# Nanobody substitutions against ribosomal protein uL18

The target is large ribosomal subunit protein uL18 from Petrotoga mobilis.

Target sequence: MIKQLDKKALRQKRHLRVRKNVRGTSEKPRLTVFKSQKHIYAQIIDDTKGVTLASASTTQKQLKEKLEKTWDENAAKEVGKLIAEKAKEKGITEIVFDRSGYKYHGKVKALAEAARETGLKF

Starting nanobody, numbered sequentially along the chain: EVQLVESGGGLVQPGGSLTLSCAASGFTVSDANNAWYRQAPGKKRELVAGVANNGMLIYMDSVKGRFTISRDNAKNSVYLQMNSLRAEDTAVYYCAAYLLDDSSYIYWGQGTLVTVSS

The predicted pose of the binder on its target:
Amino acid sequence: MIKQLDKKALRQKRHLRVRKNVRGTSEKPRLTVFKSQKHIYAQIIDDTKGVTLASASTTQKQLKEKLEKTWDENAAKEVGKLIAEKAKEKGITEIVFDRSGYKYHGKVKALAEAARETGLKF
Amino acid sequence: EVQLVESGGGLVQPGGSLTLSCAASGFTVSDANNAWYRQAPGKKRELVAGVANNGMLIYMDSVKGRFTISRDNAKNSVYLQMNSLRAEDTAVYYCAAYLLDDSSYIYWGQGTLVTVSS
């Protein structure tokens, strides 16, 4: 039996850390993100009611047709802008950002900063 | 060692149901973002359903209302319940995991074939 290298054991240790649960309310709902191989997704969720208030993703026609690549930082900025625009249409101005376990840099940061620049407070 | 092992694929008639299972080892499914992808012959691999560690759910439009992704933390497993199957659902289905402390890498299972045919 071949023992795994130290780097895989290190990944396992990091995966055993307890994730903090970020919760939103109706007044300050939760903005959360998901990354797939080719797409970026954002949702605004009211955790007190268990409902999605708004969503934006690179799978949606208005972004897919606009973007050359659907998975890079520019795509993340566009998703952040779109989710913020949809939030404002519903009167949502304050959110709690949930980085969904991702580190706050790269695409996640680009999405969050674009949402902030488009008018969401967090 | 991270491993994902799919099972539950097979031949089924249109309108039928299947449950795909993905047994995970080397990590805890609740600490990852988990997903099912599929690849039909001559097509690109595509996301079918995803569940983030925080409970966020993603479904491709063509499977919404028919497919359900879930996790069983006690069995360290991810499932895809597939109902009302159609011929276009025929594909090799892959379990995938995105381990959150290394956000650039996706771990894949070997795949399980689902064939929907009369």
């Amino acid at each position: 039996m071949i023992k795994q290298l130290d780097k895989k054991a290190l990944r396992q240790k990091r995966h055993l850390r307890v994730r903090k649960n970020v919760r939103g309310t109706s007044e300050k709902p939760r903005l959360t993100v998901f990354k797939s191989q080719k797409h970026i997704y954002a949702q605004i969720i009211d955790d007190t009611k268990g409902v999605t208030l708004a969503s934006a993703s690179t799978t949606q026609k208005q972004l897919k047709e606009k973007l050359e690549k659907t998975w890079d930082e520019n795509a993340a900025k566009e998703v952040g802008k779109l989710i913020a625009e949809k939030a404002k249409e519903k009167g949502i101005t304050e959110i709690v950002f949930d980085r969904s376990g991702y580190k706050y840099h790269g695409k996640v940061k680009a999405l969050a900063e674009a949402a902030r620049e488009t008018g969401l407070k967090f | 060692e991270v491993q994902l092992v799919e099972s539950g694929g097979g031949l089924v008639q249109p309108g039928g149901s299947l449950t795909l299972s993905c047994a995970a080892s080397g990590f805890t499914v609740s600490d990852a973002n988990n997903a099912w992808y599929r690849q039909a012959p001559g097509k690109k691999r595509e996301l079918v359903a995803g569940v983030a560690n925080n409970g966020m759910l993603i479904y491709m439009d063509s499977v919404k209302g028919r497919f359900t992704i879930s996790r069983d933390n006690a069995k360290n497993s991810v499932y895809l319940q597939m109902n009302s199957l159609r011929a276009e659902d025929t594909a090799v289905y892959y379990c995938a995991a995105y381990l959150l402390d290394d956000s650039s890498y996706i771990y894949w299972g070997q795949g399980t074939l689902v064939t929907v045919s009369s």

All structures and binding outcomes here are computed predictions, and none is an experimental measurement.

## CDR2 and the target's strands

The first candidate, I58W in CDR2, is predicted to bind far worse than the starting design. The binder's Ile58 rests against Phe34 and Tyr41, aromatic residues on the target's strands. With tryptophan there, the nanobody can no longer be placed reliably on the target. The indole is probably too large for the space beside these rings.

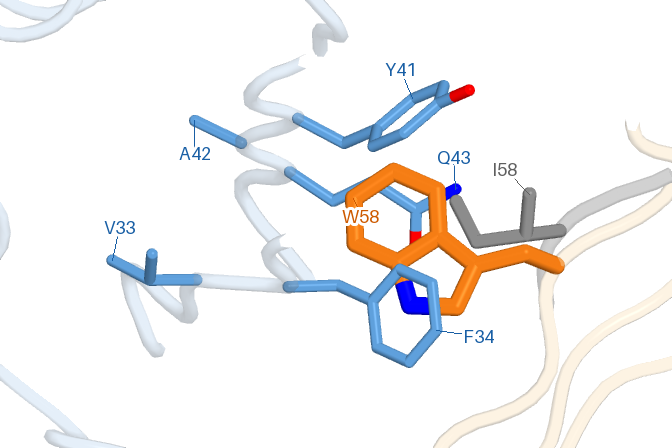
I58W with target Val33, Phe34, Tyr41, Ala42 and Gln43, showing the old side chain in gray, the new one in orange and target residues in blue. Each close-up shows one of several predicted models, with close polar atoms joined by dashes; the discussion ignores those that don't recur across predictions.

N53L, also in CDR2, makes predicted binding far worse as well. Asn53 only grazes the target's Arg19 and Ser100, yet the leucine variant has no dependable binding geometry. Such light contacts do not explain so large a loss, although a hydrophobic side chain may be ill suited to these polar neighbours.

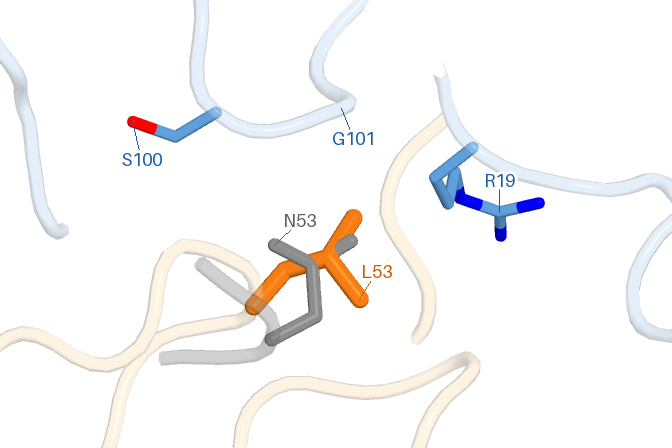
N53L laid onto the earlier design's pose, with target Arg19, Ser100 and Gly101.

Back at position 58, I58V is predicted to bind better than the start. Valine keeps isoleucine's contacts with target Phe34 and Tyr41 while being one carbon smaller. Taken with the tryptophan result, this suggests a tight space where a compact hydrophobic group fits most easily. The candidate becomes the running best, and Val58 is carried forward.

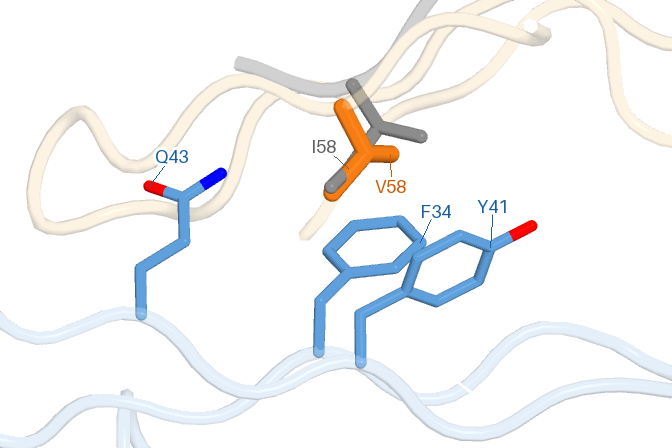
I58V beside target Phe34, Tyr41 and Gln43.

Next door, L57V leaves predicted binding about the same. Both leucine and valine hydrogen-bond to the target's Gln43 through the binder's backbone, which plausibly explains why exchanging one aliphatic side chain for another matters little. The running best keeps Leu57.

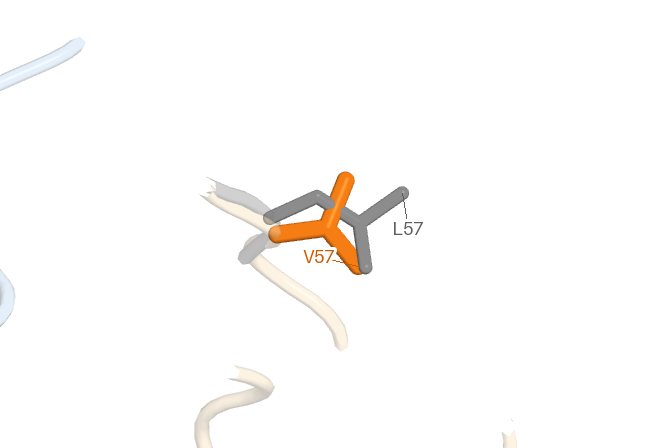
L57V, with no target residue close enough to be drawn.

With N54D, the nanobody is predicted to bind far worse. In the running best, CDR2's Asn54 hydrogen-bonds to target Thr32, Asp98 and Ser100 and also lies against Ser100. The aspartate variant yields no trustworthy complex. Aspartate has nearly the same shape as asparagine, but it lacks the amide's hydrogen-bond donor and would put a negative charge beside Asp98. Either change could account for the loss.

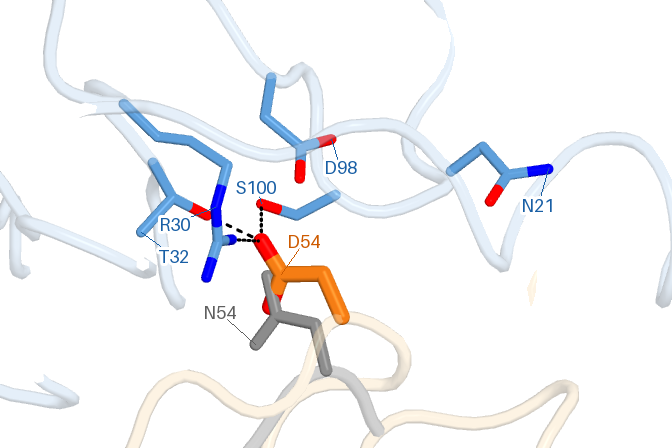
N54D among target Asn21, Arg30, Thr32, Asp98 and Ser100.

## CDR3 and the target loop around Tyr102

The CDR3 substitution S103D is predicted to bind better. The binder's Ser103 has no lasting contact with the target, whereas Asp103 settles against the target's Lys103. A carboxylate near a lysine should be electrostatically favorable, although the modelled contact is not a salt bridge. Asp103 joins Val58 in the running best.

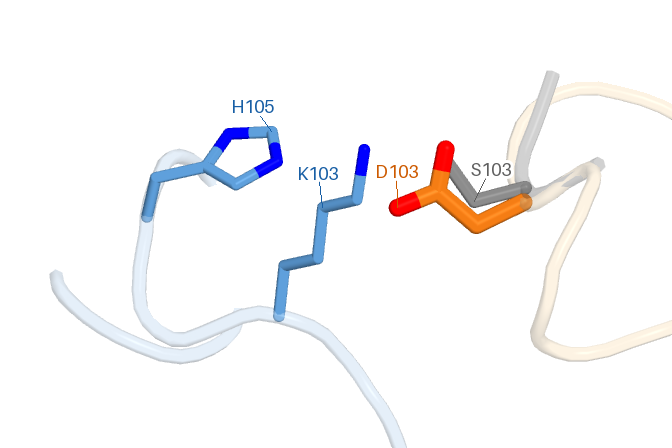
S103D with the target's Lys103 and His105.

Predicted binding is far worse for L100F. Leu100 of CDR3 lies against Gly101 and Tyr102 in the same target loop, and with phenylalanine the nanobody's position becomes uncertain. Contact with a glycine means a close approach to the target's backbone, so there may be too little room for a larger, rigid ring. Leucine stays.

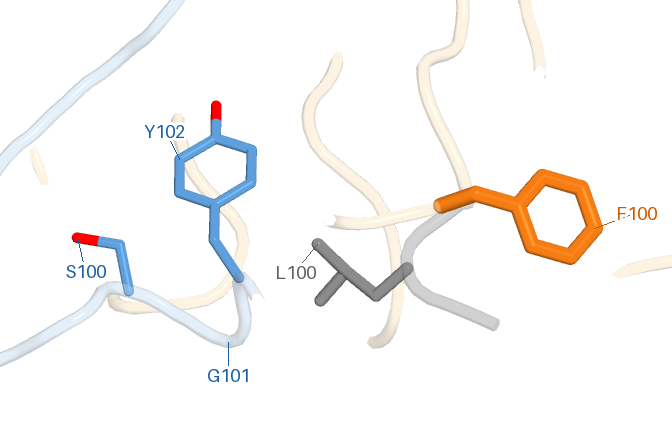
L100F superimposed on the earlier design's pose, with target Ser100, Gly101 and Tyr102.

## Around target Phe34, Arg19 and Lys103

V51Y, in CDR2, is predicted to bind worse than the running best. Valine makes only glancing contact with target Phe34, and tyrosine does no more, so the contacts leave the decline unexplained. One possibility is that the bulky ring disturbs the way CDR2 sits on the nanobody's own core.

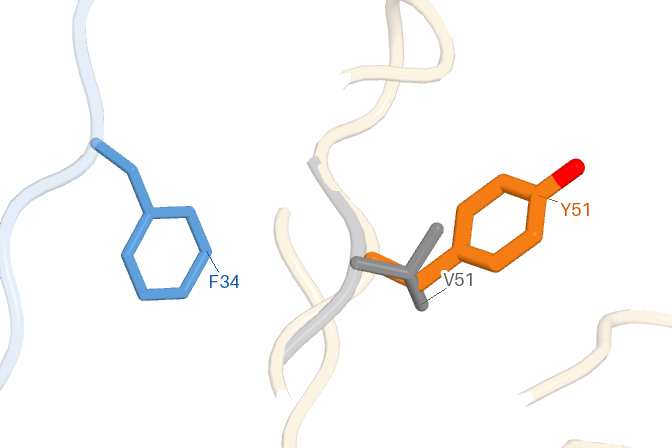
V51Y near target Phe34.

In CDR1, S30L makes no appreciable difference to predicted binding. Serine and leucine alike just brush Arg19 on the target's helix. The added hydrophobic surface apparently finds nothing to bury itself against, and the substitution is not carried forward.

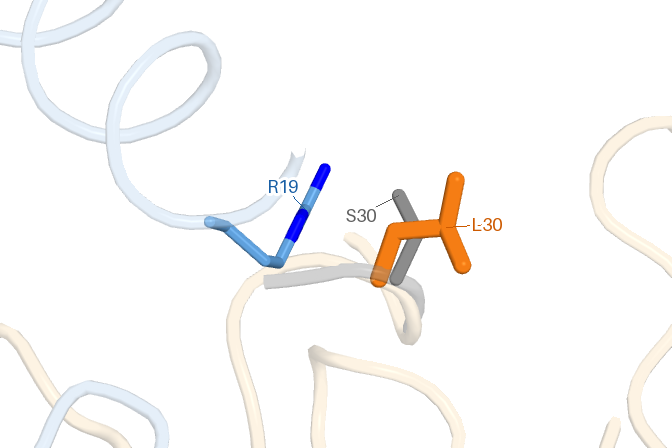
S30L near target Arg19.

The candidate with M56Y is predicted to bind far worse. Met56 of CDR2 spreads across the target's strands, meeting Thr32, Val33, Phe34, Tyr41, Ala42 and Gln43. Tyrosine reaches the same residues and adds a hydrogen bond to the backbone of Ala42, but the backbone of the binder's Leu57 loses its bond to Gln43. Flexible methionine seems to mould itself to this surface, while a stiff ring may fit only by displacing the neighbouring backbone. An added hydrogen bond does not guarantee a better interface.

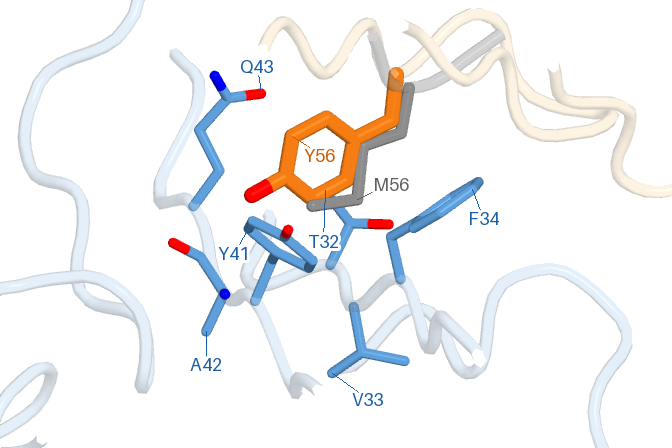
M56Y with target Thr32, Val33, Phe34, Tyr41, Ala42 and Gln43.

D103Y gives far worse predicted binding. The binder's Asp103 lies against the target's Lys103, and with tyrosine in its place no convincing arrangement of the complex emerges. The substitution removes a negative charge and adds considerable bulk at once, so this candidate cannot show which matters more.

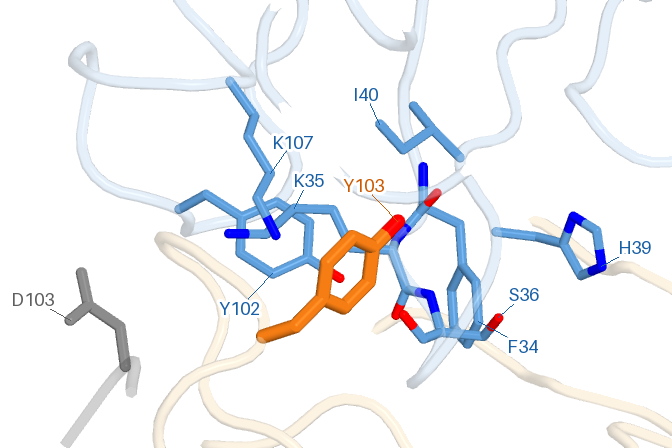
D103Y laid onto the earlier design's pose, with target Phe34, Lys35, Ser36, His39, Ile40, Tyr102 and Lys107.

G50F, at the beginning of CDR2, is also predicted to bind far worse. Gly50 is only just in contact with target Phe34, and the phenylalanine variant has no well-defined binding mode. Glycine's contribution may be the room it leaves for the target's ring, room that a large side chain would take up.

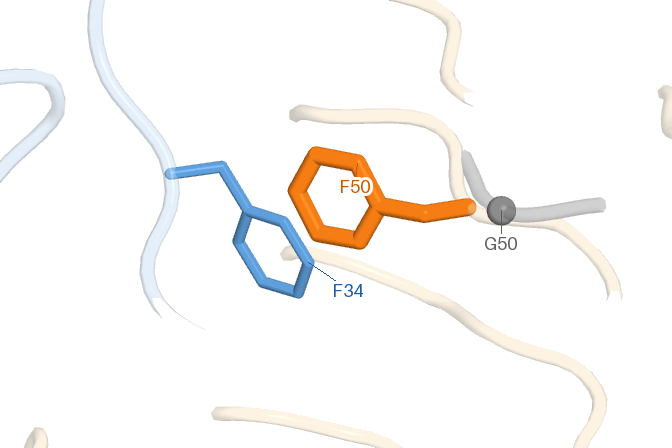
G50F beside target Phe34.

A smaller residue at position 56, M56T, makes predicted binding far worse. Methionine's broad contact with the target's strands disappears, threonine holds no consistent contact of its own, and the nanobody shifts on the target. Threonine is probably too short for this site and tyrosine too bulky or rigid, which points to a need for both reach and flexibility.

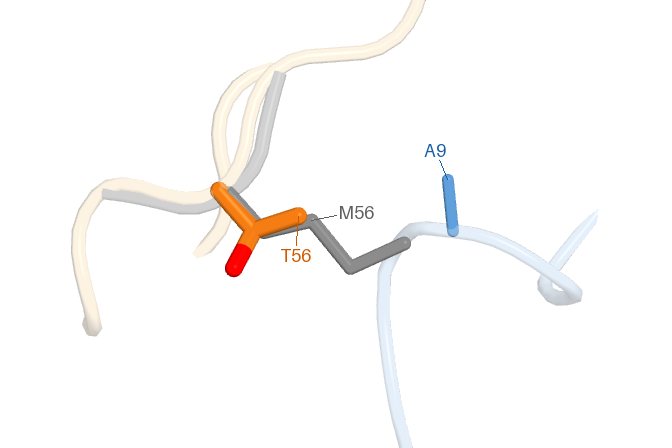
M56T with the old binder laid onto the new pose, showing target Ala9.

The CDR1 candidate D31N is predicted to bind about as well as the running best. Asp31 forms a salt bridge with target Arg19, which dwindles to a faint contact with asparagine. The ion pair evidently adds little, perhaps because water solvates these charges nearly as well as they satisfy each other. Asp31 is retained.

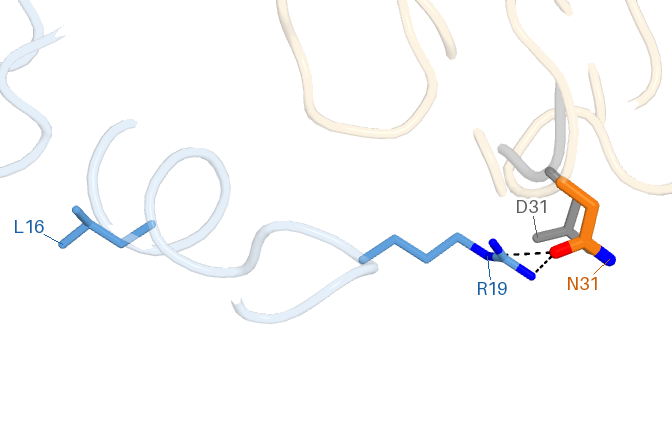
D31N with target Leu16 and Arg19.

For L57Y, predicted binding is worse. The backbone hydrogen bond to target Gln43 survives, and the changes appear elsewhere. The binder's Asn54 gains close contact with target Asp98, and its Leu99 with target His15. The binder's Asp103 leaves target Lys103 and forms a salt bridge with target Lys35. Since valine is tolerated at position 57, the larger ring may be altering the overall fit, but no single contact clearly explains the decline.

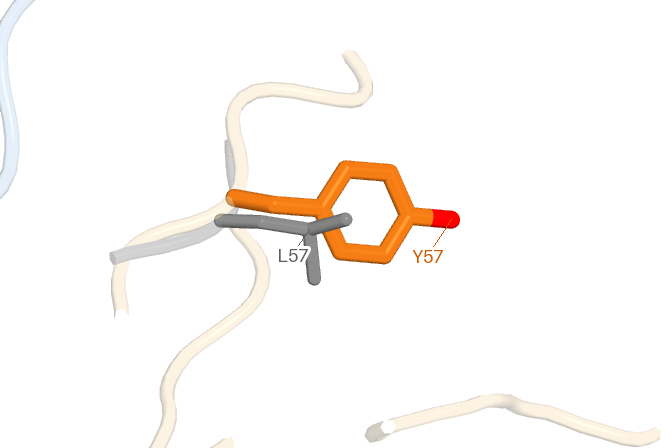
L57Y, with no target residue near enough to appear.

## CDR3, CDR1 and the target's loops

I106R, in CDR3, is predicted to bind better. Ile106 leans on the target's Gln37, while arginine instead hydrogen-bonds to the backbone of target Lys35. Its length and hydrogen-bond donors appear to suit this polar stretch, even though the target carries positive charges nearby. Arg106 is carried forward with Val58 and Asp103.

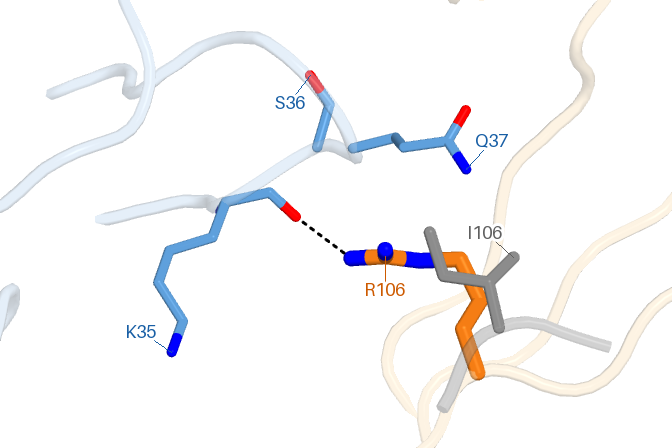
I106R with target Lys35, Ser36 and Gln37.

Against this new running best, D103L is predicted to bind far worse. The binder's Asp103 now hydrogen-bonds to target His105 as well as touching target Lys103. Leucine keeps the lysine contact but cannot make the hydrogen bond, and the binder's Arg106 also loses its bond to the Lys35 backbone. With serine, tyrosine and leucine all behind aspartate, a short acidic side chain seems to matter more here than contact alone.

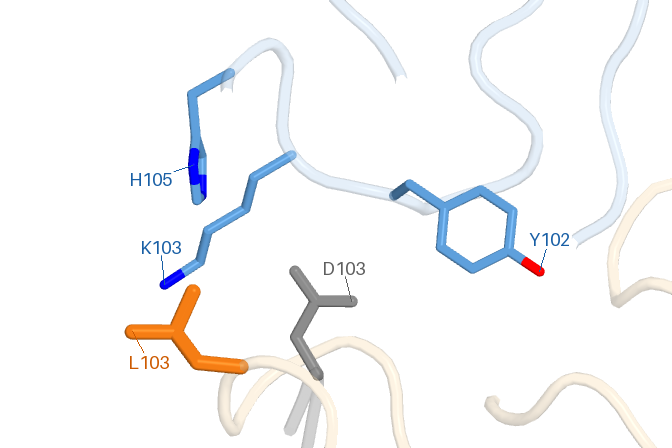
D103L with the target's Tyr102, Lys103 and His105.

N33V, in CDR1, leads to far worse predicted binding. Asn33 hydrogen-bonds to target Tyr102 and to the backbone of target Ser100, while valine offers only nonpolar contact with Phe34 and Tyr102. Elsewhere, the binder's Ala52 parts from target Phe34, its Asp103 from target Lys103, and its Arg106 from the backbone of target Lys35. These scattered losses suggest that the asparagine helps align the wider interface.

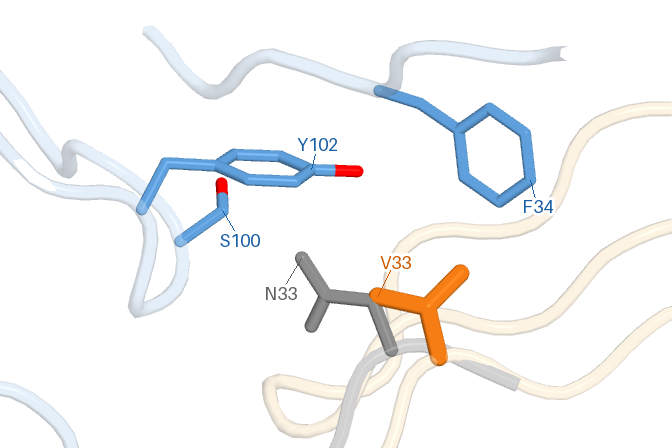
N33V with target Phe34, Ser100 and Tyr102.

## The whole interface

The best design overall carries I58V+S103D+I106R and is predicted to bind far better than the start, with a confidently modelled interface.

Final sequence: EVQLVESGGGLVQPGGSLTLSCAASGFTVSDANNAWYRQAPGKKRELVAGVANNGMLVYMDSVKGRFTISRDNAKNSVYLQMNSLRAEDTAVYYCAAYLLDDDSYRYWGQGTLVTVSS

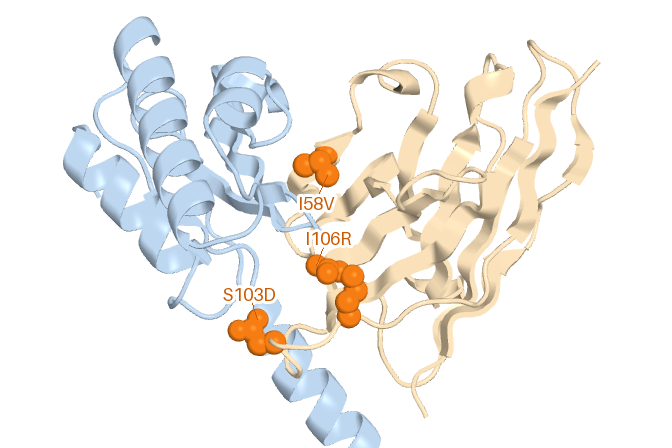
The final complex, with the target in pale blue, the binder in pale orange and the side chains changed by I58V+S103D+I106R as orange spheres.

On the target's strands around Phe34 and Tyr41, the predictions favor closely fitted hydrophobic side chains: a long, flexible methionine at binder position 56 and a compact valine at 58, with glycine leaving room at 50. The binder's Leu47 and Ala52 also line this surface, though neither is varied.

Along the target's Asp98 to His105 stretch, the predictions favor specific polar partners. These are asparagines at binder positions 33 and 54 for hydrogen bonding, and aspartate at 103 facing target Lys103 and His105. Leucine at binder position 100 covers target Gly101 and Tyr102. Beside the neighbouring target loop, arginine at 106 reaches the backbone of Lys35. The final model also places binder Tyr98 against target Tyr102, binder Tyr37 and Trp108 against target Gln37, and binder Asp101 in a salt bridge with target Arg14, but the importance of these contacts is untested.

The clearest thing to avoid is added aromatic bulk, which worsens predicted binding at binder positions 50, 51, 56, 57, 58, 100 and 103. The predictions also disfavor shortening Met56 to threonine, placing an acid beside target Asp98, and replacing the binder's Asn33, Asn53 or Asp103 with hydrophobic residues. Positions 30 and 31 tolerate the substitutions tried, as does position 57 with a small aliphatic residue, but none of these brings a predicted gain.